Interviewer: The target is acetolactate synthase from Rhodobacterales.

Target sequence: MTHRRIGVFVALWGALACATTATGQEEALAVPSGLDLRLQEVRLEDGIFGQPRAARFRFVAPAIGEGASFADVEADFAYLCENLALPWLAERGENVPRVVISYAARDIEFGAIDPEIVQFFDAFRVENGTCIWENF

Starting binder: MSFKEEIIEILKEFGFSEENAEKGAELIAAVAEEVGLDEERVKENLRNFLKSYSGQKGLNLIEEFLAQLLSQ

Here is the predicted structure of the unmutated complex.
């Protein structure tokens, strides 16, 4: 008598990565910095270690690899959160407490760590349809 | 020197305040222990991550590092 059937554990040990939705954006994004941007992907992620669930909007901004500084683009992050991220989420019925906006100088996979590719980030708490800048 | 102390030194090298370096290193060490991450891999990835980023040095940056590290 054996009831030892396969314990193929579906490993949900990694982040419960919701399916990524890659959305190609061909229209120019009008951001405060005036830089050219391309949305590489949006990631909807479960929180880990007590962190809230987040939506991550990952852009490519070549100019930051060509010398544009964080100060040059700093106002873009709140603008993108309010005017792109929140509408995008609302259209899909997503209600996340946190939004992360990132720039990379070139396409890079999430989780790839390459010191040669300049990246900038900012994060926001979502309250009452508003992006609130998180303190560091 | 302990792993946490090594992480504190890395964070301070890249411009974190003492307080944020201590808090960030505690978070990094706790996550690395919970998941069973290789400590040398964590240190190497942390340095490379911080080289790629030149904005504000705070706990949100540490949380972003961990999110990316764990997605590898």
């Amino acid at each position: 008598m054996t009831h030892r059937r396969i314990g193929v554990f579906v490993a949900l040990w990694g982040a419960l990565a919701c399916a990524t939705t890659a959305t190609g954006q061909e229209e120019a994004l009008a951001v405060p910095s005036g830089l050219d941007l391309r949305l590489q992907e949006v990631r909807l992620e479960d929180g880990i270690f007590g962190q809230p669930r987040a939506a991550r909007f990952r852009f490519v901004a070549p100019a930051i690899g060509e010398g544009a500084s964080f100060a040059d683009v700093e106002a873009d992050f709140a603008y993108l959160c309010e005017n792109l991220a929140l509408p995008w989420l609302a259209e899909r019925g997503e209600n996340v407490p946190r939004v992360v906006i990132s720039y990379a100088a070139r396409d890079i996979e999430f989780g790839a760590i390459d010191p040669e590719i300049v990246q900038f980030f900012d994060a926001f708490r979502v309250e009452n349809g508003t992006c609130i800048w998180e303190n560091f | 020197m302990s792993f946490k102390e090594e992480i504190i030194e890395i964070l301070k090298e890249f411009g974190f305040s003492e307080e944020n370096a201590e808090k960030g290193a505690e978070l990094i060490a706790a996550v690395a222990e919970e998941v069973g991450l290789d400590e040398e891999r964590v240190k190497e990835n942390l340095r490379n991550f911080l080289k790629s980023y030149s904005g504000q040095k705070g706990l949100n940056l540490i949380e972003e590092f961990l999110a990316q590290l764990l997605s590898q």

Designer: Every structure here is a computed model, and every binding outcome is predicted rather than measured.

Interviewer: The first candidate swaps binder Q to A at position 56, which grazes target W133, and Q to E at 68, which rests on target F110 and G111. Is it predicted to bind more tightly than the start?

Designer: No, about as tightly, so neither swap stays. The alanine grazes target N135. The glutamate adds contact with target I113 and a hydrogen bond to the G111 backbone, without evident benefit.

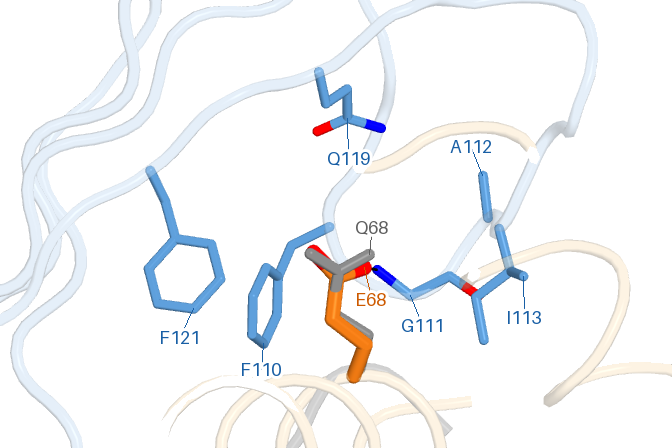
Q to E at binder position 68 near target F110, G111 and I113, with the old side chain gray, the new orange and target residues blue. Dashes in these pictures mark polar contacts in a single prediction; some don't hold up in repeat predictions, and the text doesn't count them.

Interviewer: Consider N to D at position 45, against target I113, and N to M at 48, against target P115. Does that raise, lower or preserve predicted binding?

Designer: It raises it, making this the best design so far. The aspartate keeps target I113, while methionine spans I113 and P115, plausibly suiting that nonpolar patch. Binder S52 gains hydrogen bonds to the target backbone at D114 and I117. Neither swap can claim the credit alone.

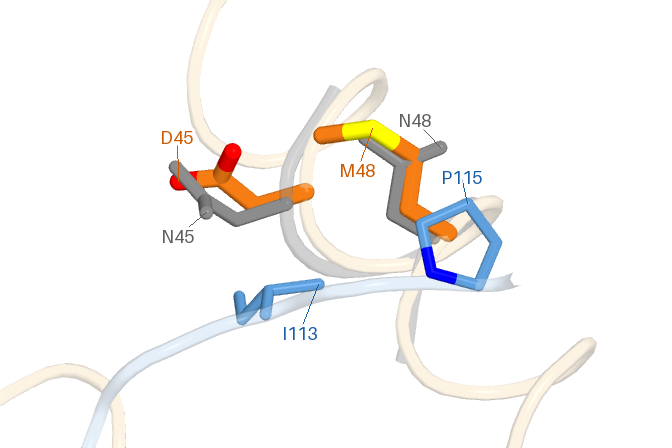
N to M at position 48 and N to D at 45, beside target I113 and P115.

Interviewer: Building on that, take Y to W at position 53, which contacts target Q119, F120 and F121, and E to M at 64, which touches target F121 and forms a salt bridge with R56. Will the modelled target be bound less tightly?

Designer: No, about equally, so both are dropped. Tryptophan adds target S102, and methionine keeps F121 without the salt bridge, suggesting that charge pair is dispensable.

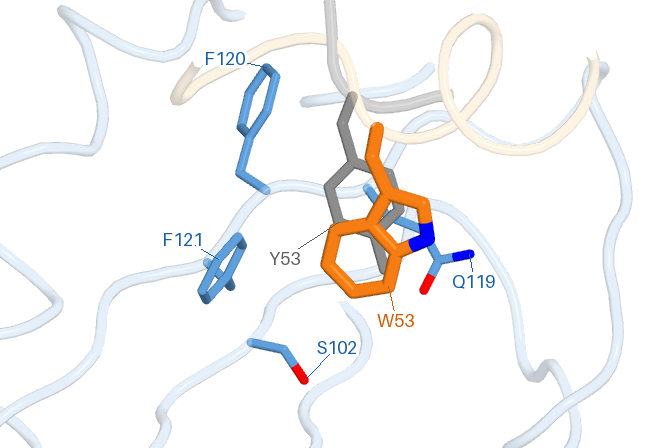
Y to W at position 53, with target S102, Q119, F120 and F121.

Interviewer: Would D to Q at position 45, on target I113, and A to V at 67, which skims target I48, R56 and F110, be worth keeping?

Designer: Not especially; predicted binding barely changes. Glutamine retains target I113 and valine settles against I48. Position 45 apparently needs no negative charge.

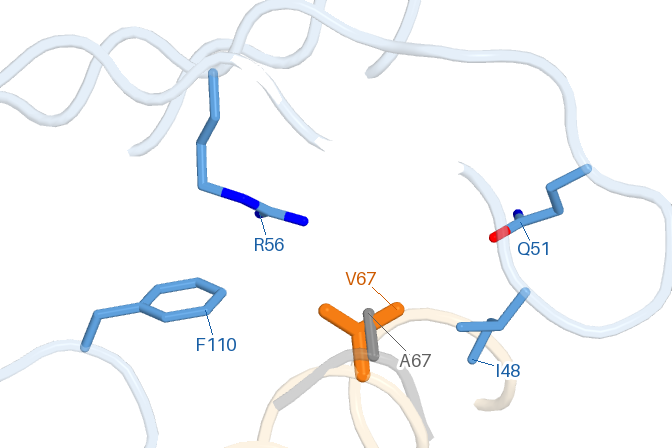
A to V at position 67, near target I48, R56 and F110.

Interviewer: Classify the effect of F to W at position 49, L to Q at 59 and L to R at 61. The first currently brushes target I113, the second has no steady partner, and the third lies on target F121.

Designer: Predicted binding decreases. Tryptophan meets target I113, glutamine grazes F136, and arginine stays on F121. Placing a charge against that ring may be costly.

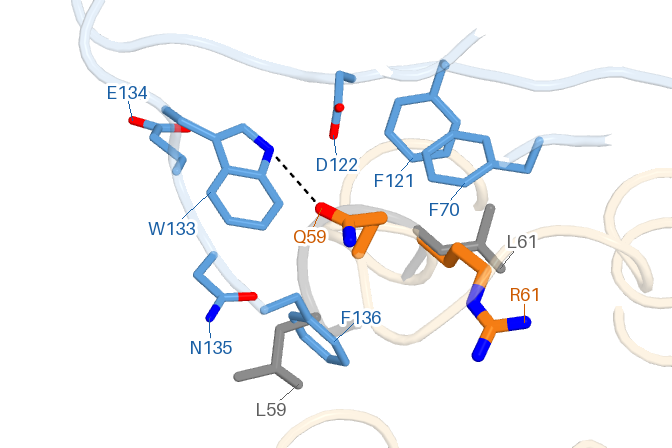
L to Q at position 59 and L to R at 61 near target F121 and F136, with the old binder overlaid on the new pose.

Interviewer: Next come S to I at position 54, which grazes target F120, and E to N at 63, which hydrogen-bonds to target Q51. Is binding expected to be tighter than in the best design so far?

Designer: No, less tight. Isoleucine gains target F120 and a backbone bond with Q119, and asparagine retains Q51. However, binder S52 loses two hydrogen bonds and binder Y53 leaves target F120, so the loop may sit less well.

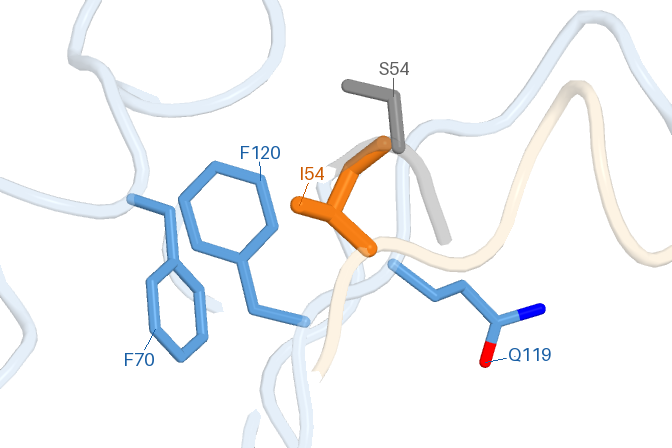
S to I at position 54 near target Q119 and F120, with the old binder overlaid on the new pose.

Interviewer: Consider L to Q at position 61, S to H at 71 and Q to L at 72. The old residues meet target F121, F110 and the G111 backbone, respectively. What happens to predicted binding?

Designer: It falls sharply. Glutamine stays on target F121, histidine meets G111, and leucine trades a hydrogen bond for contact with I48. A polar group at 61 is one plausible cause.

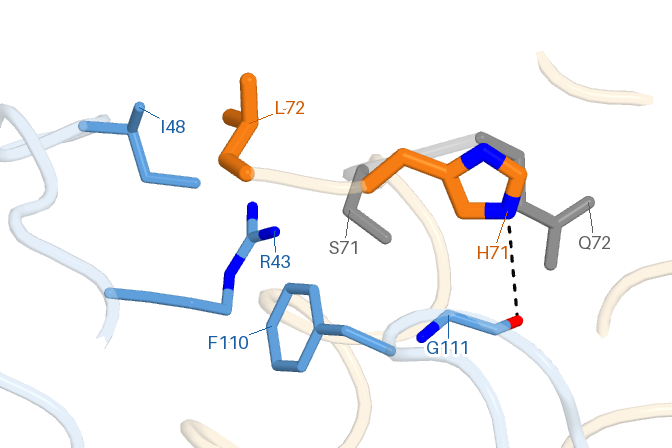
S to H at position 71 and Q to L at 72, near target I48, F110 and G111.

Interviewer: Take D to E at position 45, on target I113; Y to H at 53, on target Q119 through F121; and L to M at 59, without a steady partner. Will binding weaken?

Designer: No, it is predicted to hold about level, and the swaps are set aside. Glutamate keeps target I113, histidine retains only Q119, and methionine reaches F136. Gains and losses may cancel.

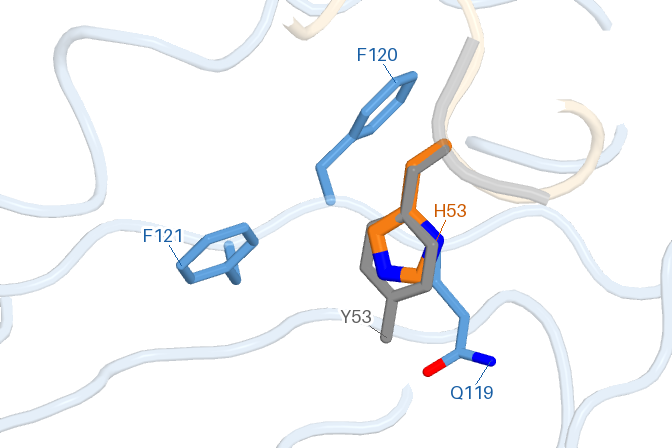
Y to H at position 53, beside target Q119, F120 and F121.

Interviewer: Would D to E at position 45 be worth keeping alongside E to D at 64? The former touches target I113, the latter target R56 and F121.

Designer: No, predicted binding declines. Those contacts all survive, including the salt bridge, so they don't explain it. Since glutamate at 45 is tolerated in the previous candidate, I suspect aspartate at 64, which is shorter and less suited to a helix.

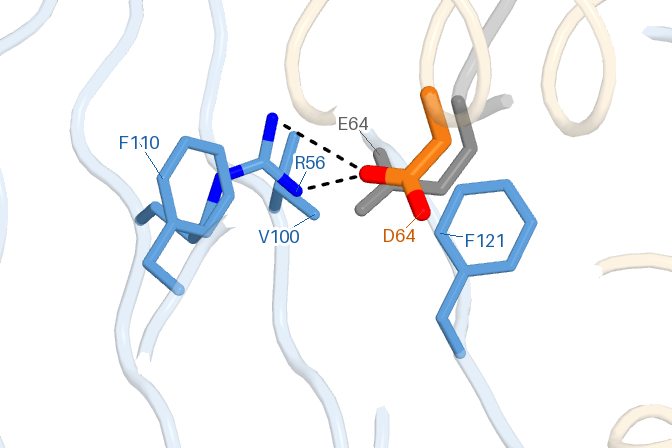
E to D at position 64, with target R56 and F121.

Interviewer: Classify M to A at position 48, F to Y at 49 and Q to D at 56. Methionine covers target I113 and P115, phenylalanine brushes I113, and glutamine now contacts F70, F120 and F121, bonding to the last one's backbone.

Designer: Predicted binding decreases greatly. Alanine keeps only target P115, tyrosine makes glancing contacts, and aspartate turns to N135. Uncovering two nonpolar patches probably hurts.

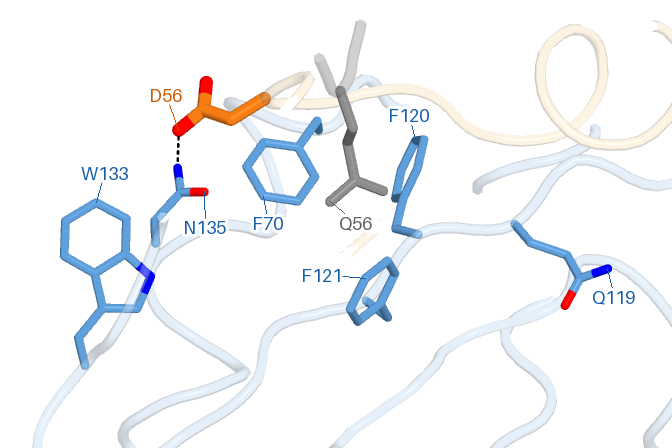
Q to D at position 56, among target F70, F120, F121 and N135.

Interviewer: With M to V at position 48, on target I113 and P115, and A to L at 67, only skimming the target, is modelled binding tighter?

Designer: No, far weaker. Valine keeps both partners and leucine reaches target F110, but binder E34, K51 and S52 each lose a contact. Branched valine may fit the helix poorly, or leucine may crowd the interface.

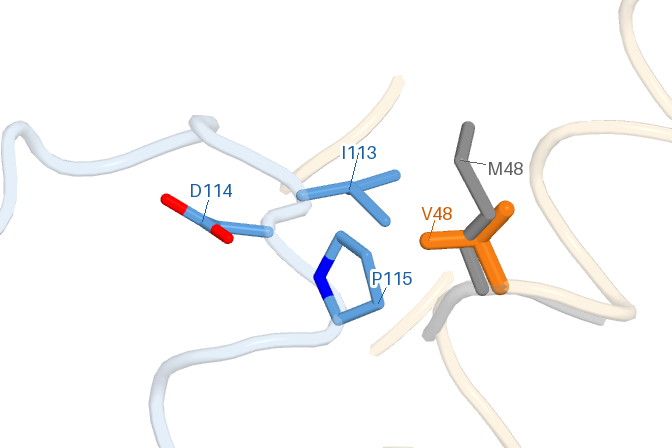
M to V at position 48, beside target I113, D114 and P115.

Interviewer: Consider Q to K at position 56, L to F at 61 and E to A at 64. All three touch target F121, and the glutamate also pairs with target R56. Does predicted binding rise, fall or hold?

Designer: It falls a long way. Lysine forms a salt bridge with target D122 but leaves F120 and F121. The other two stay on F121, though alanine loses R56. Packing around that ring probably suffers.

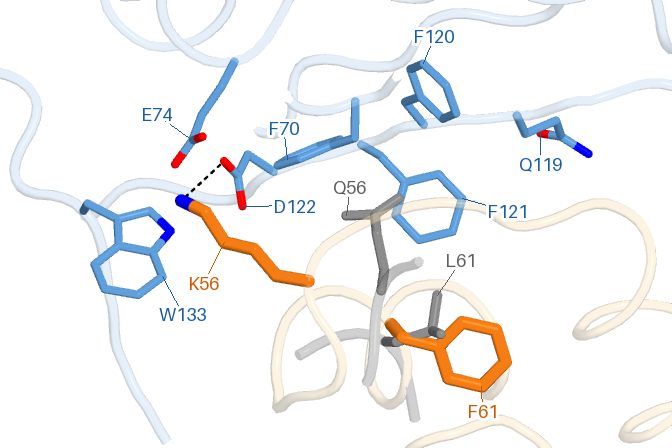
Q to K at position 56 and L to F at 61, near target F70, F121, D122 and W133.

Interviewer: Will the target be bound less tightly after L to E at position 61, on target F121, and Q to R at 72, hydrogen-bonded to target G111?

Designer: Yes, much less in the prediction. Both keep their neighbours, but the hydrogen bond goes, and binder Q56 loses contacts. Burying a carboxylate against a phenylalanine is a likely penalty.

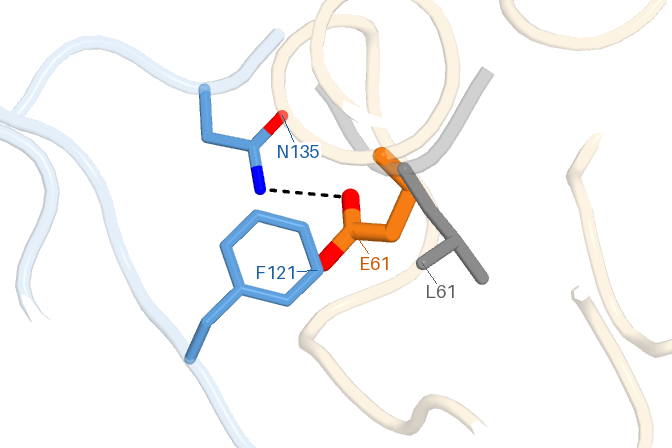
L to E at position 61, with target F121 and N135.

Interviewer: Would Y to D at position 53, G to R at 58 and Q to E at 68 be worth adopting? Tyrosine covers target Q119 through F121, glycine has no steady partner, and glutamine meets target F110 and G111.

Designer: No, predicted binding declines steeply. Arginine gains a salt bridge to target D122 and glutamate keeps both neighbours, but aspartate hardly reaches the target strand. Losing the ring at 53 may outweigh the gains.

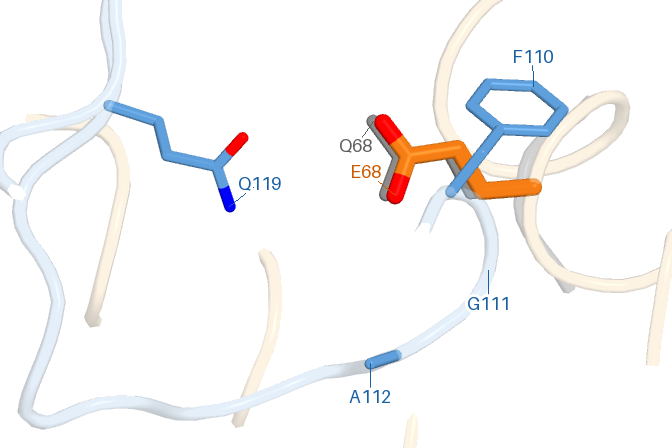
Q to E at position 68, beside target F110 and G111.

Interviewer: Classify F to Y at position 49, which brushes target I113, with E to D at both 63 and 64, which engage target Q51 and R56, respectively.

Designer: Predicted binding decreases. Tyrosine remains peripheral, position 63 loses its hydrogen bond, and 64 keeps its salt bridge. Shorter acids seem to suit this helix less well.

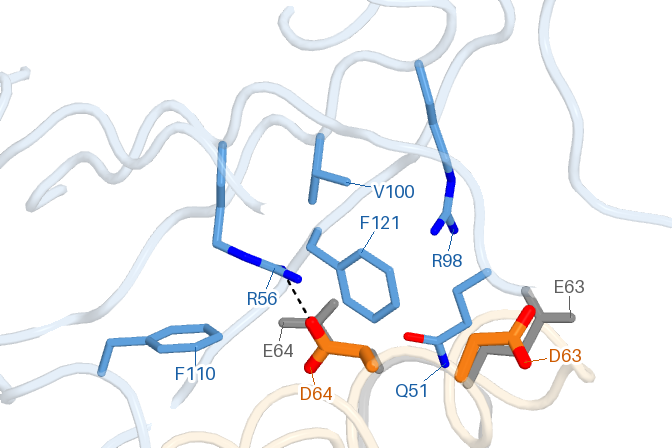
E to D at positions 63 and 64, near target Q51, R56, R98 and F121.

Interviewer: Take M to L at position 48, on target I113 and P115, and N to V at 60, on target F121. Is tighter binding predicted?

Designer: No, weaker. Leucine keeps both partners and valine adds target F136, including a backbone hydrogen bond. Binder S52 and Q56 lose contacts, however, hinting at a less favorable fit.

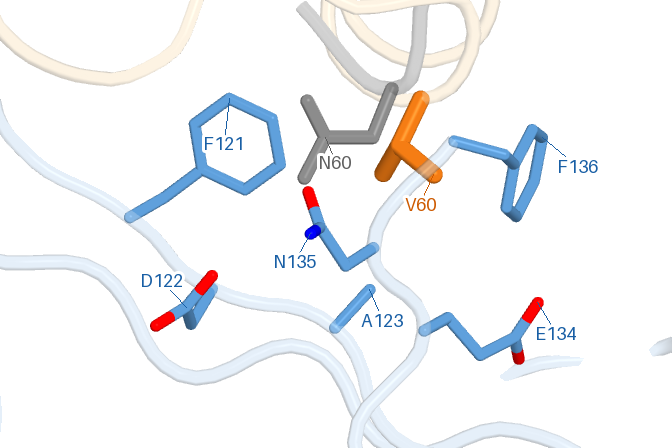
N to V at position 60, near target F121 and F136.

Interviewer: Consider L to Y at position 61 and E to T at 64, both on target F121, with the glutamate also bridging to target R56. How does predicted binding respond?

Designer: It drops substantially. Both still touch target F121, and threonine hydrogen-bonds to R56. A bulky ring beside a short, branched residue may fit poorly despite those contacts.

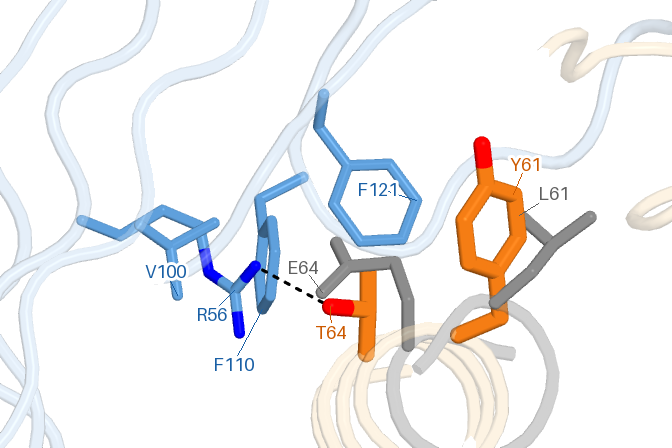
E to T at position 64 and L to Y at 61, with target R56 and F121.

Interviewer: Will binding weaken after E to P at position 64, on target R56 and F121, and Q to F at 72, bonded to target G111?

Designer: Yes, predicted binding is far weaker. The binder cannot be placed reliably, so its new contacts are unknown. Proline lacks a backbone hydrogen-bond donor and may disrupt the fourth helix.

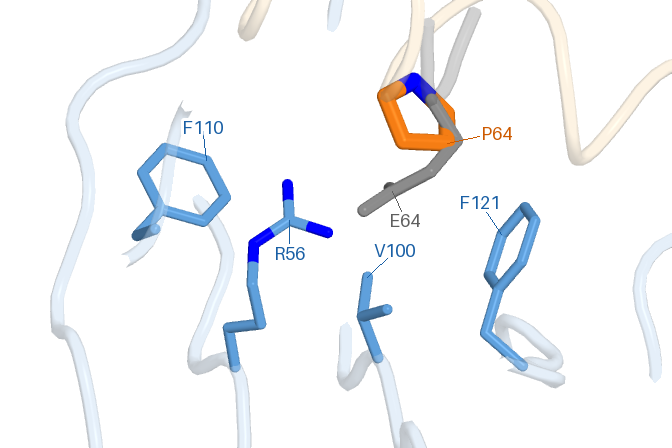
E to P at position 64, with target R56, F110 and F121.

Interviewer: Would S to A at position 52, S to R at 54 and N to K at 60 be worth keeping? Position 52 hydrogen-bonds to the target backbone at D114, I117 and Q119, 54 grazes target F120, and 60 touches target F121.

Designer: Yes, predicted binding improves, and all three stay. Alanine keeps the backbone bond with target Q119, and arginine rests on V118. Lysine contacts target F121, A123 and F136, forms a salt bridge with D122, and bonds to the backbone at A123, E134 and F136. Its long chain and charged tip plausibly suit this mixed surface, though its contribution isn't isolated.

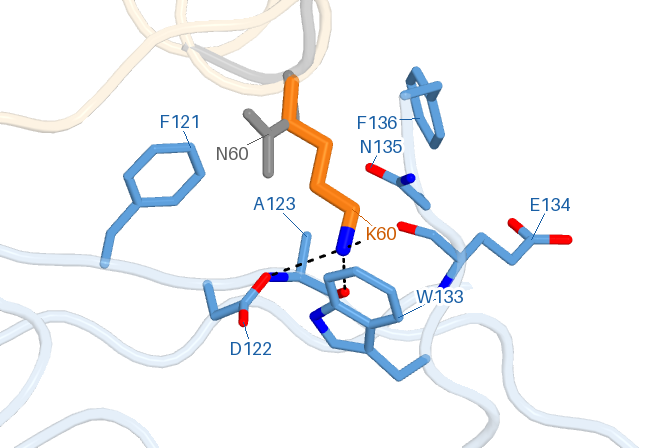
N to K at position 60, among target F121, D122, A123, E134 and F136.

Interviewer: Which design is best overall?

Designer: That one, which is predicted to bind better than the start and carries binder D45, M48, A52, R54 and K60.

Final sequence: MSFKEEIIEILKEFGFSEENAEKGAELIAAVAEEVGLDEERVKEDLRMFLKAYRGQKGLKLIEEFLAQLLSQ

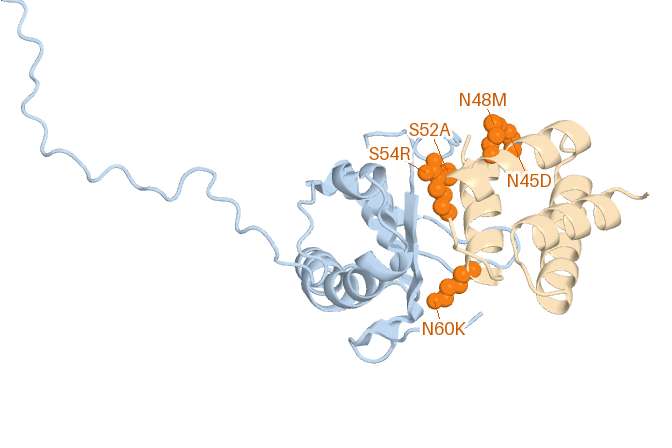
The final complex, with the target pale blue, the binder pale orange and side chains that differ from the start as orange spheres.

Interviewer: What does this target want from a binder?

Designer: The predictions favor close packing around target Q119 through F121. On the binder, that means a ring at 53, glutamine at 56, leucine at 61 and a long side chain at 64, either glutamate or methionine. They also favor methionine at 48 over target I113 and P115, and lysine at 60 toward target D122, together with alanine at 52 and arginine at 54. Position 45 is more forgiving.

They argue against replacing leucine at 61, putting aspartate at 53, or using short residues or proline at 64. These preferences are inferred from grouped swaps, and extra contacts alone often bring no predicted gain.